Interviewer: The target is a GatB/YqeY domain-containing protein from Aestuariimicrobium: MTIRDQIQSALTEAMKAQDTVAVGALRSALSAIGNAEALPVSIVPSAGAIESAVAFGSGESDRLLLDDDQQREVVEKEVAEREAAITHYDELGRSDASEKLRAEVATLRDLLAGRPHEA

The starting design is a 65-residue minibinder: SLSEDEIEELADDAFRALARIKRAEDPEEKERNKRRLRRMIKILRREASSPDIKRDVEALFNGIN

Here is the predicted structure of the unmutated complex.
Amino acid sequence: MTIRDQIQSALTEAMKAQDTVAVGALRSALSAIGNAEALPVSIVPSAGAIESAVAFGSGESDRLLLDDDQQREVVEKEVAEREAAITHYDELGRSDASEKLRAEVATLRDLLAGRPHEA
Amino acid sequence: SLSEDEIEELADDAFRALARIKRAEDPEEKERNKRRLRRMIKILRREASSPDIKRDVEALFNGIN
Repeated sequence: MTIRDQIQSALTEAMKAQDTVAVGALRSALSAIGNAEALPVSIVPSAGAIESAVAFGSGESDRLLLDDDQQREVVEKEVAEREAAITHYDELGRSDASEKLRAEVATLRDLLAGRPHEA
Repeated sequence: SLSEDEIEELADDAFRALARIKRAEDPEEKERNKRRLRRMIKILRREASSPDIKRDVEALFNGIN
């Protein structure tokens, strides 16, 4: 079970709870993972033209799906970006905006801390 | 024109872009994010009417320079 799967489950629960802040953060994280999976394949026209340096083995026919560790790295970047924005909002006295971002960070950090296969 | 919710979301996106600029070690990534941030600032400056958003725009502009 990957962090993407956990995000999808958390998104369903956030939508049921009408927690729009959590919904926004979770959708943003899913989009970030999807964007990372879409990168560079469209640049290399399938031929594996160079020494297969991009992909090990038989190669370029494989999809660029991220494994769980790579997905978690994407989510960690989403957290770091929000934490930096919190600093800017705090300096501006925008506690409404910084509190929203803190809630988003808490949502994402709970996912990063959890390994879901416990039951 | 953008709604108030869309303007606030764009401001959040702009501060996150500023964070990406400050974290980037790759000069090309840094420049891409600077171009995106400048576009976001231009839109926010045109669309924003609230004092809070106008202060955000000034902070973003100062942060990129």

Where is the site?

Designer: It covers the target's helical stretch from E78 to L92, loop residue R94, and helical K100 and L101. All structures and changes in binding here are computed, and none is measured. The starting design, our first template, has no reliable bound position.

Interviewer: What does A11W/F15I do in the binder's first helix?

Designer: It scores below the template. Neither version docks convincingly, so contacts cannot explain the loss.

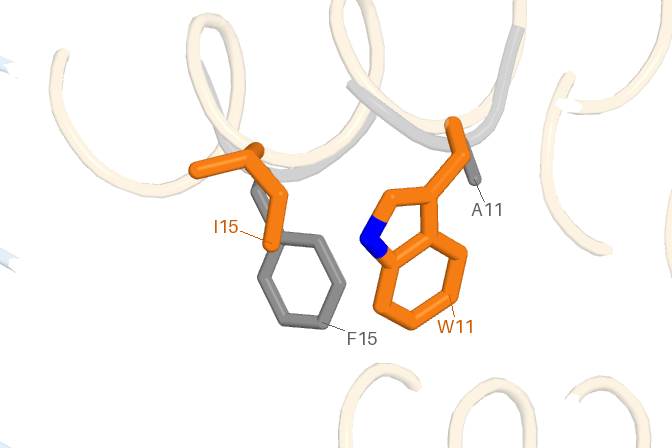
A11W/F15I, with no target residue near enough to draw; close-ups show old side chains in gray, new ones in orange and target residues in blue. Here and below, any dashes link polar atoms that lie close in one sampled model; some don't hold up in repeat predictions, and the text doesn't count them.

Interviewer: And D12I/D52L/R55A/A59V, across the first and third helices?

Designer: Predicted affinity decreases. Three charges give way to nonpolar groups, but the placement remains uncertain and no single mutation can be blamed.

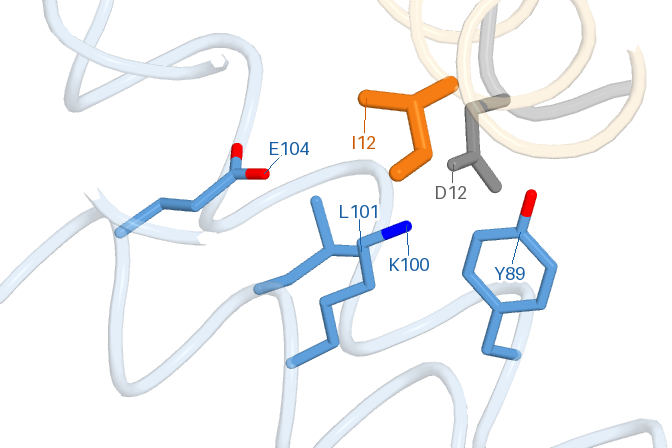
D12I, with target Y89, K100, L101 and E104.

Interviewer: What about D56S, in the third helix?

Designer: That is a large predicted gain, and it becomes the template. The binder now has a defined position, with S56 grazing target Y89, L92 and R94. A small, neutral serine probably fits beside those hydrophobic side chains more easily than aspartate, which is costly to strip of water.

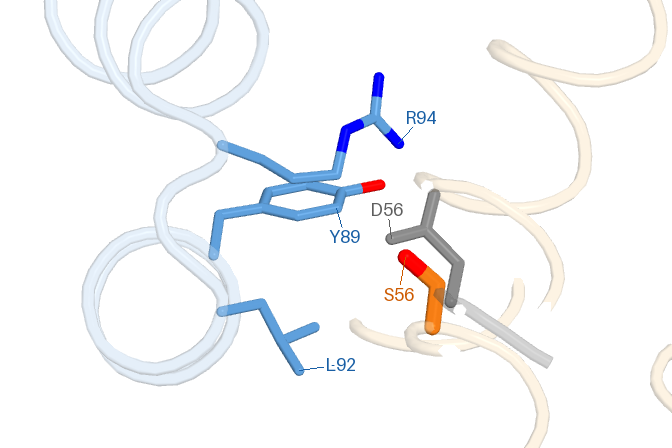
D56S, with target Y89, L92 and R94.

Interviewer: Next door, R55H?

Designer: The modelled interaction gets much weaker. R55 brushes target L92, whereas histidine keeps no lasting contact, although binder F15 picks up L92. Length or positive charge may matter, but so light a contact hardly explains the drop.

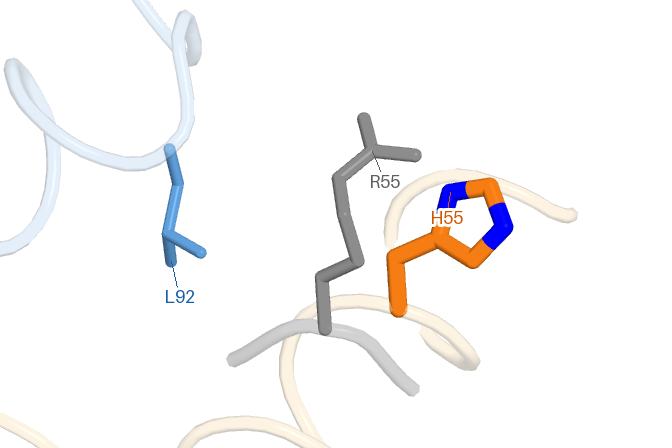
R55H, with target L92.

Interviewer: How does F15R fare?

Designer: It scores far below the template. Binder F15 rests against target A85, H88 and Y89, and with arginine the docking becomes unreliable. That patch seems to suit a hydrophobic ring better than a flexible, charged chain.

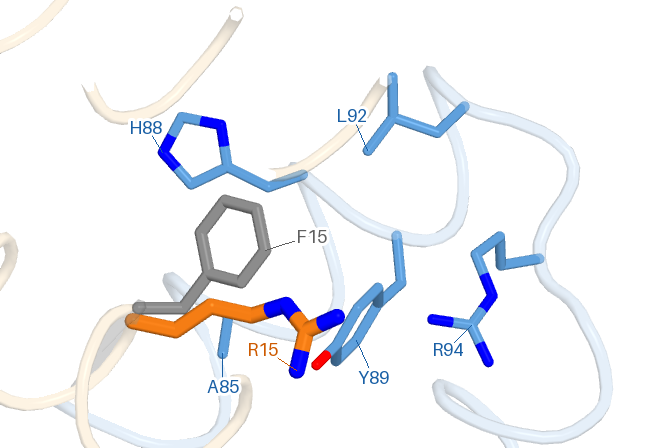
F15R laid onto the earlier pose, with target A85, H88, Y89, L92 and R94.

Interviewer: And E8K/A11V, in the first helix?

Designer: It brings a predicted loss. V11 sits more closely against target Y89 than alanine does, but the salt bridge from binder E8 to target R94 disappears, as does the one from binder D52. Placing lysine near arginine is a plausible cause, though the mutations are not separated.

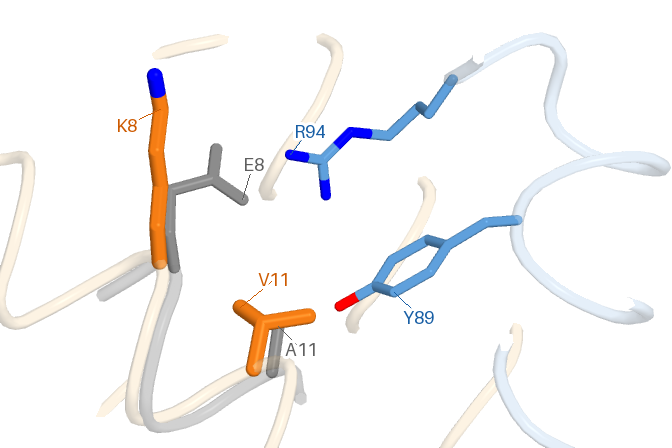
E8K/A11V, with target Y89 and R94.

Interviewer: What happens with D12N/S56N?

Designer: Predicted affinity decreases sharply, and the binder has no settled position. Binder D12 hydrogen-bonds to target Y89 and forms a salt bridge with K100. Asparagine removes that charge, while at 56 it restores an aspartate-sized side chain. Either could contribute.

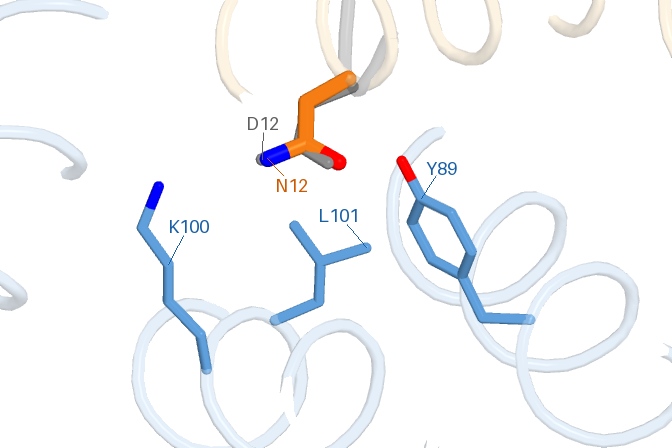
D12N laid onto the earlier pose, with target Y89, K100 and L101.

Interviewer: Then E9N/N62K?

Designer: The modelled interaction gets stronger, and both mutations enter the template. Binder E9 only skims target K100, while N9 hydrogen-bonds to it. Position 62, in the third helix, stays off the target. The new bond may help, but the gain belongs to the pair.

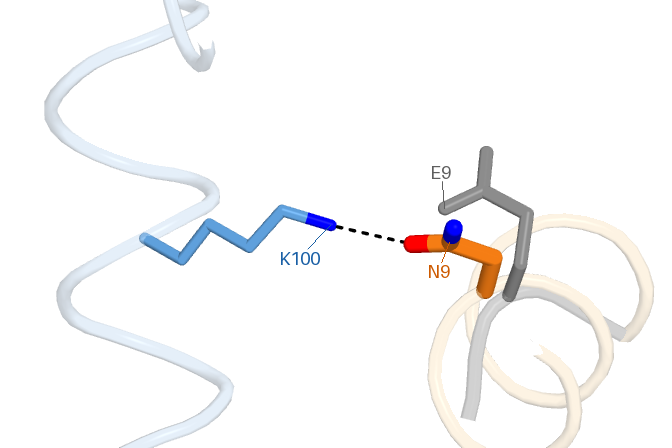
E9N, with target K100.

Interviewer: What does R16I do in the first helix?

Designer: Predicted affinity is about unchanged, so the template stays. R16 hydrogen-bonds to target S28 and forms salt bridges with E78 and E81, but lies near the positive R82. Isoleucine keeps only the packing against E81 and R82. Binder R20 takes up E78, while binder R23 lets go of target K77 and E81. Gains and losses appear to cancel.

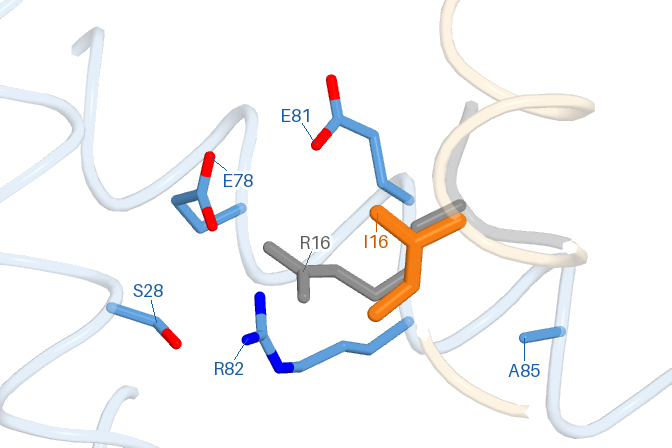
R16I, with target S28, E78, E81, R82 and A85.

Interviewer: And D52L by itself?

Designer: The predicted loss is large. Binder D52 lies against target R94 and pairs with its charge. Leucine cannot make that salt bridge, which may be why no dependable complex emerges.

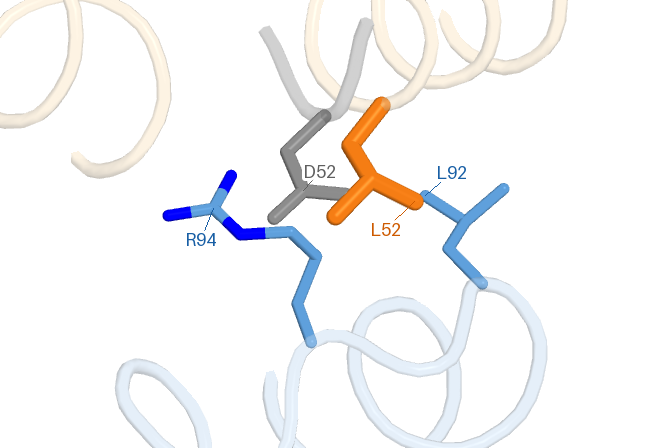
D52L, with target L92 and R94.

Interviewer: How about L2M/R16I/A17L/I53V?

Designer: It scores above the template and replaces it. I16 leans on target R82, binder R20 again gains E78, and binder R23 again releases K77 and E81. Binder positions 2, in a loop, and 17 make no persistent contact, and 53 still just grazes target R94. Since R16I alone is neutral, the other mutations or the combination presumably matter, but the contacts do not show how.

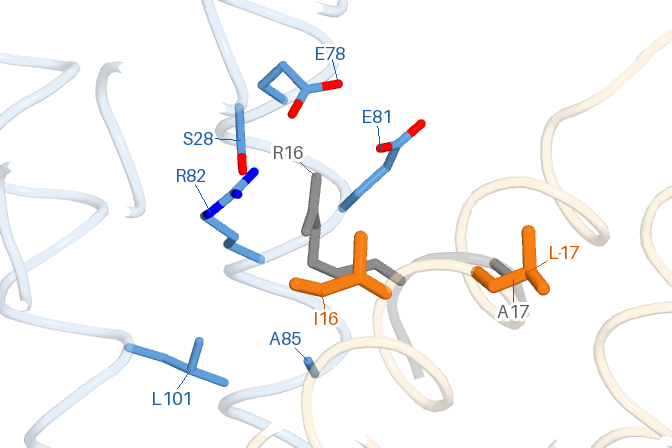
R16I/A17L, with target residues including E78, E81, R82 and L101.

Interviewer: What follows from I16E/R23K/D52E/A59Q?

Designer: A steep decrease in predicted affinity, with no trustworthy placement. In the template, I16 contacts target R82, R23 brushes A80, D52 meets R94 and A59 nestles against L92. Glutamate at 16 might be repelled by target E78 and E81, and glutamine might crowd L92, but this round isolates neither.

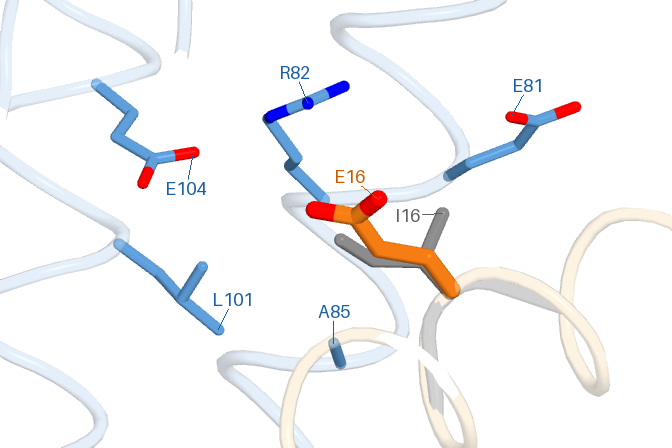
I16E laid onto the earlier pose, with target residues including E81, R82 and A85.

Interviewer: And D13Q, in the first helix?

Designer: It scores level with the template and is not kept. Neither side chain holds on to the target, which likely makes this charge dispensable.

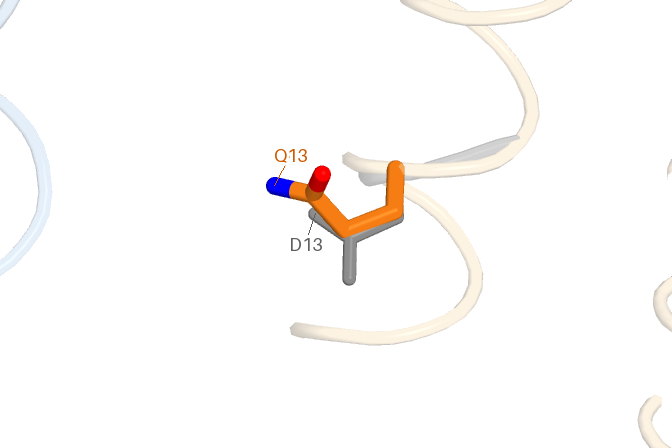
D13Q, with no target residue near enough to draw.

Interviewer: What about F15H/L18I/R20H/D52E?

Designer: The modelled interaction gets far weaker, and the docking turns uncertain. Histidine puts a more polar ring where F15 meets target A85, H88 and Y89. At 20, it lacks the reach and steady charge with which arginine pairs with target E78 and E81. The light touch of L18 on H88 and the contact of D52 with R94 are also at stake, so the cause is unresolved.

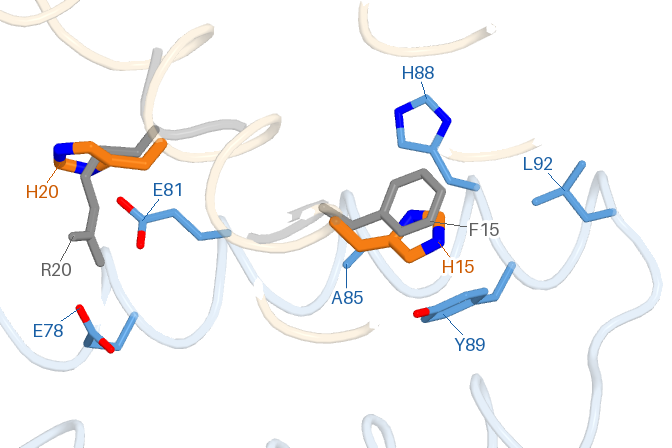
F15H/R20H laid onto the earlier pose, with target residues including E78, E81, H88 and Y89.

Interviewer: How does N9G/D12S compare?

Designer: Predicted affinity holds roughly steady, and the template stands. Both binder positions lose their links to target K100, and S12 retains only a backbone hydrogen bond with Y89. Those K100 links therefore look optional here. That casts suspicion on S56N in the earlier D12N/S56N round, although serine and asparagine need not behave alike at 12.

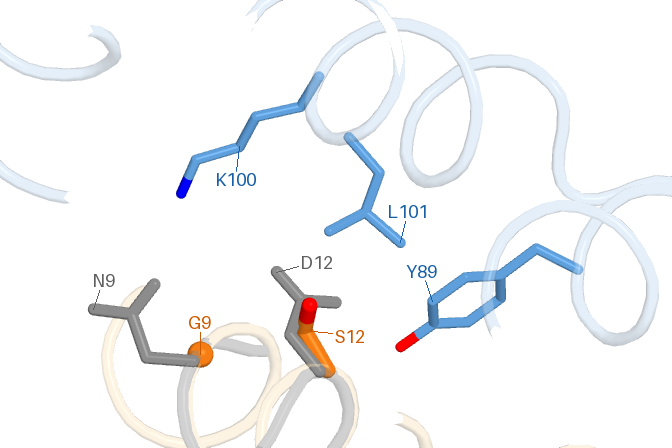
N9G/D12S, with target Y89, K100 and L101.

Interviewer: And F61H, in the third helix?

Designer: There is no clear predicted gain or loss, and it is not adopted. Neither ring engages the target, which probably explains the tolerance.

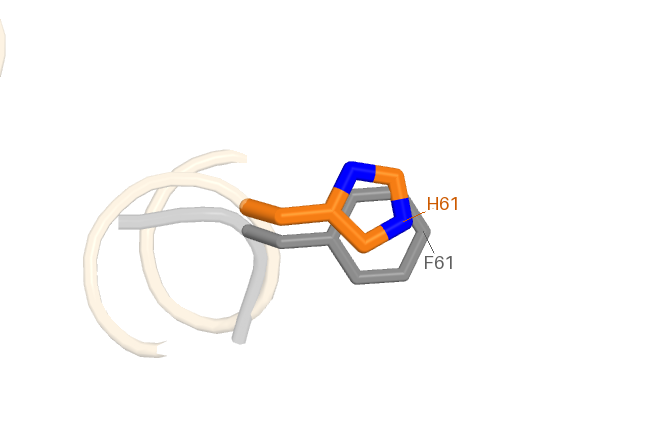
F61H, with no target residue near enough to draw.

Interviewer: What does R55K do?

Designer: It scores about the same, leaving the template in place. R55 brushes target L92 and R94, while lysine hydrogen-bonds to the backbone of L92, and binder R23 regains target K77. Set beside R55H, this suggests that a long, positive side chain suits position 55.

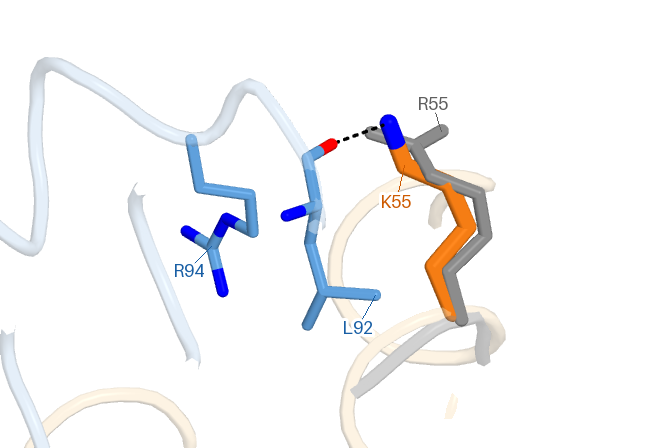
R55K, with target L92 and R94.

Interviewer: Which design comes out best overall?

Designer: The one carrying L2M/E9N/R16I/A17L/I53V/D56S/N62K. It scores far above the start and has a confidently predicted interface: SMSEDEIENLADDAFILLARIKRAEDPEEKERNKRRLRRMIKILRREASSPDVKRSVEALFKGIN

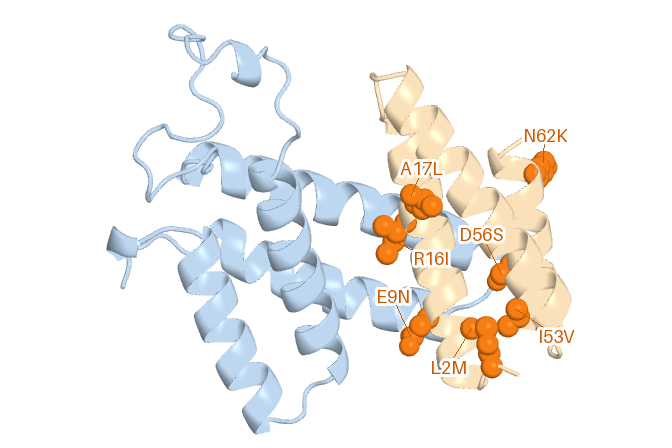
The final complex, with the target in pale blue, the binder in pale orange and side chains that differ from the start as orange spheres.

Interviewer: So what does this target want from a binder?

Designer: The predictions favor a hydrophobic ring at binder position 15, against target A85, H88 and Y89, and a small neutral residue at 56, where serine hydrogen-bonds to target R94 in the final model. They also favor acidic side chains near R94, with E8 forming a salt bridge and D52 lying against it, and arginine or lysine at 55.

Binder R20 pairs with target E78 and E81, while I16, A19 and A59 supply nonpolar contacts with R82, E81 and L92, though these roles are less directly tested. Binder N9 and D12 reach target K100, but those links appear expendable, and positions 13 and 61 tolerate the changes tried.

The clearest things to avoid, by these predictions, are arginine at 15, leucine at 52, histidine at 55 and aspartate at 56. Lysine at 8 and asparagine at 56 are suspect too, but only from combined mutations.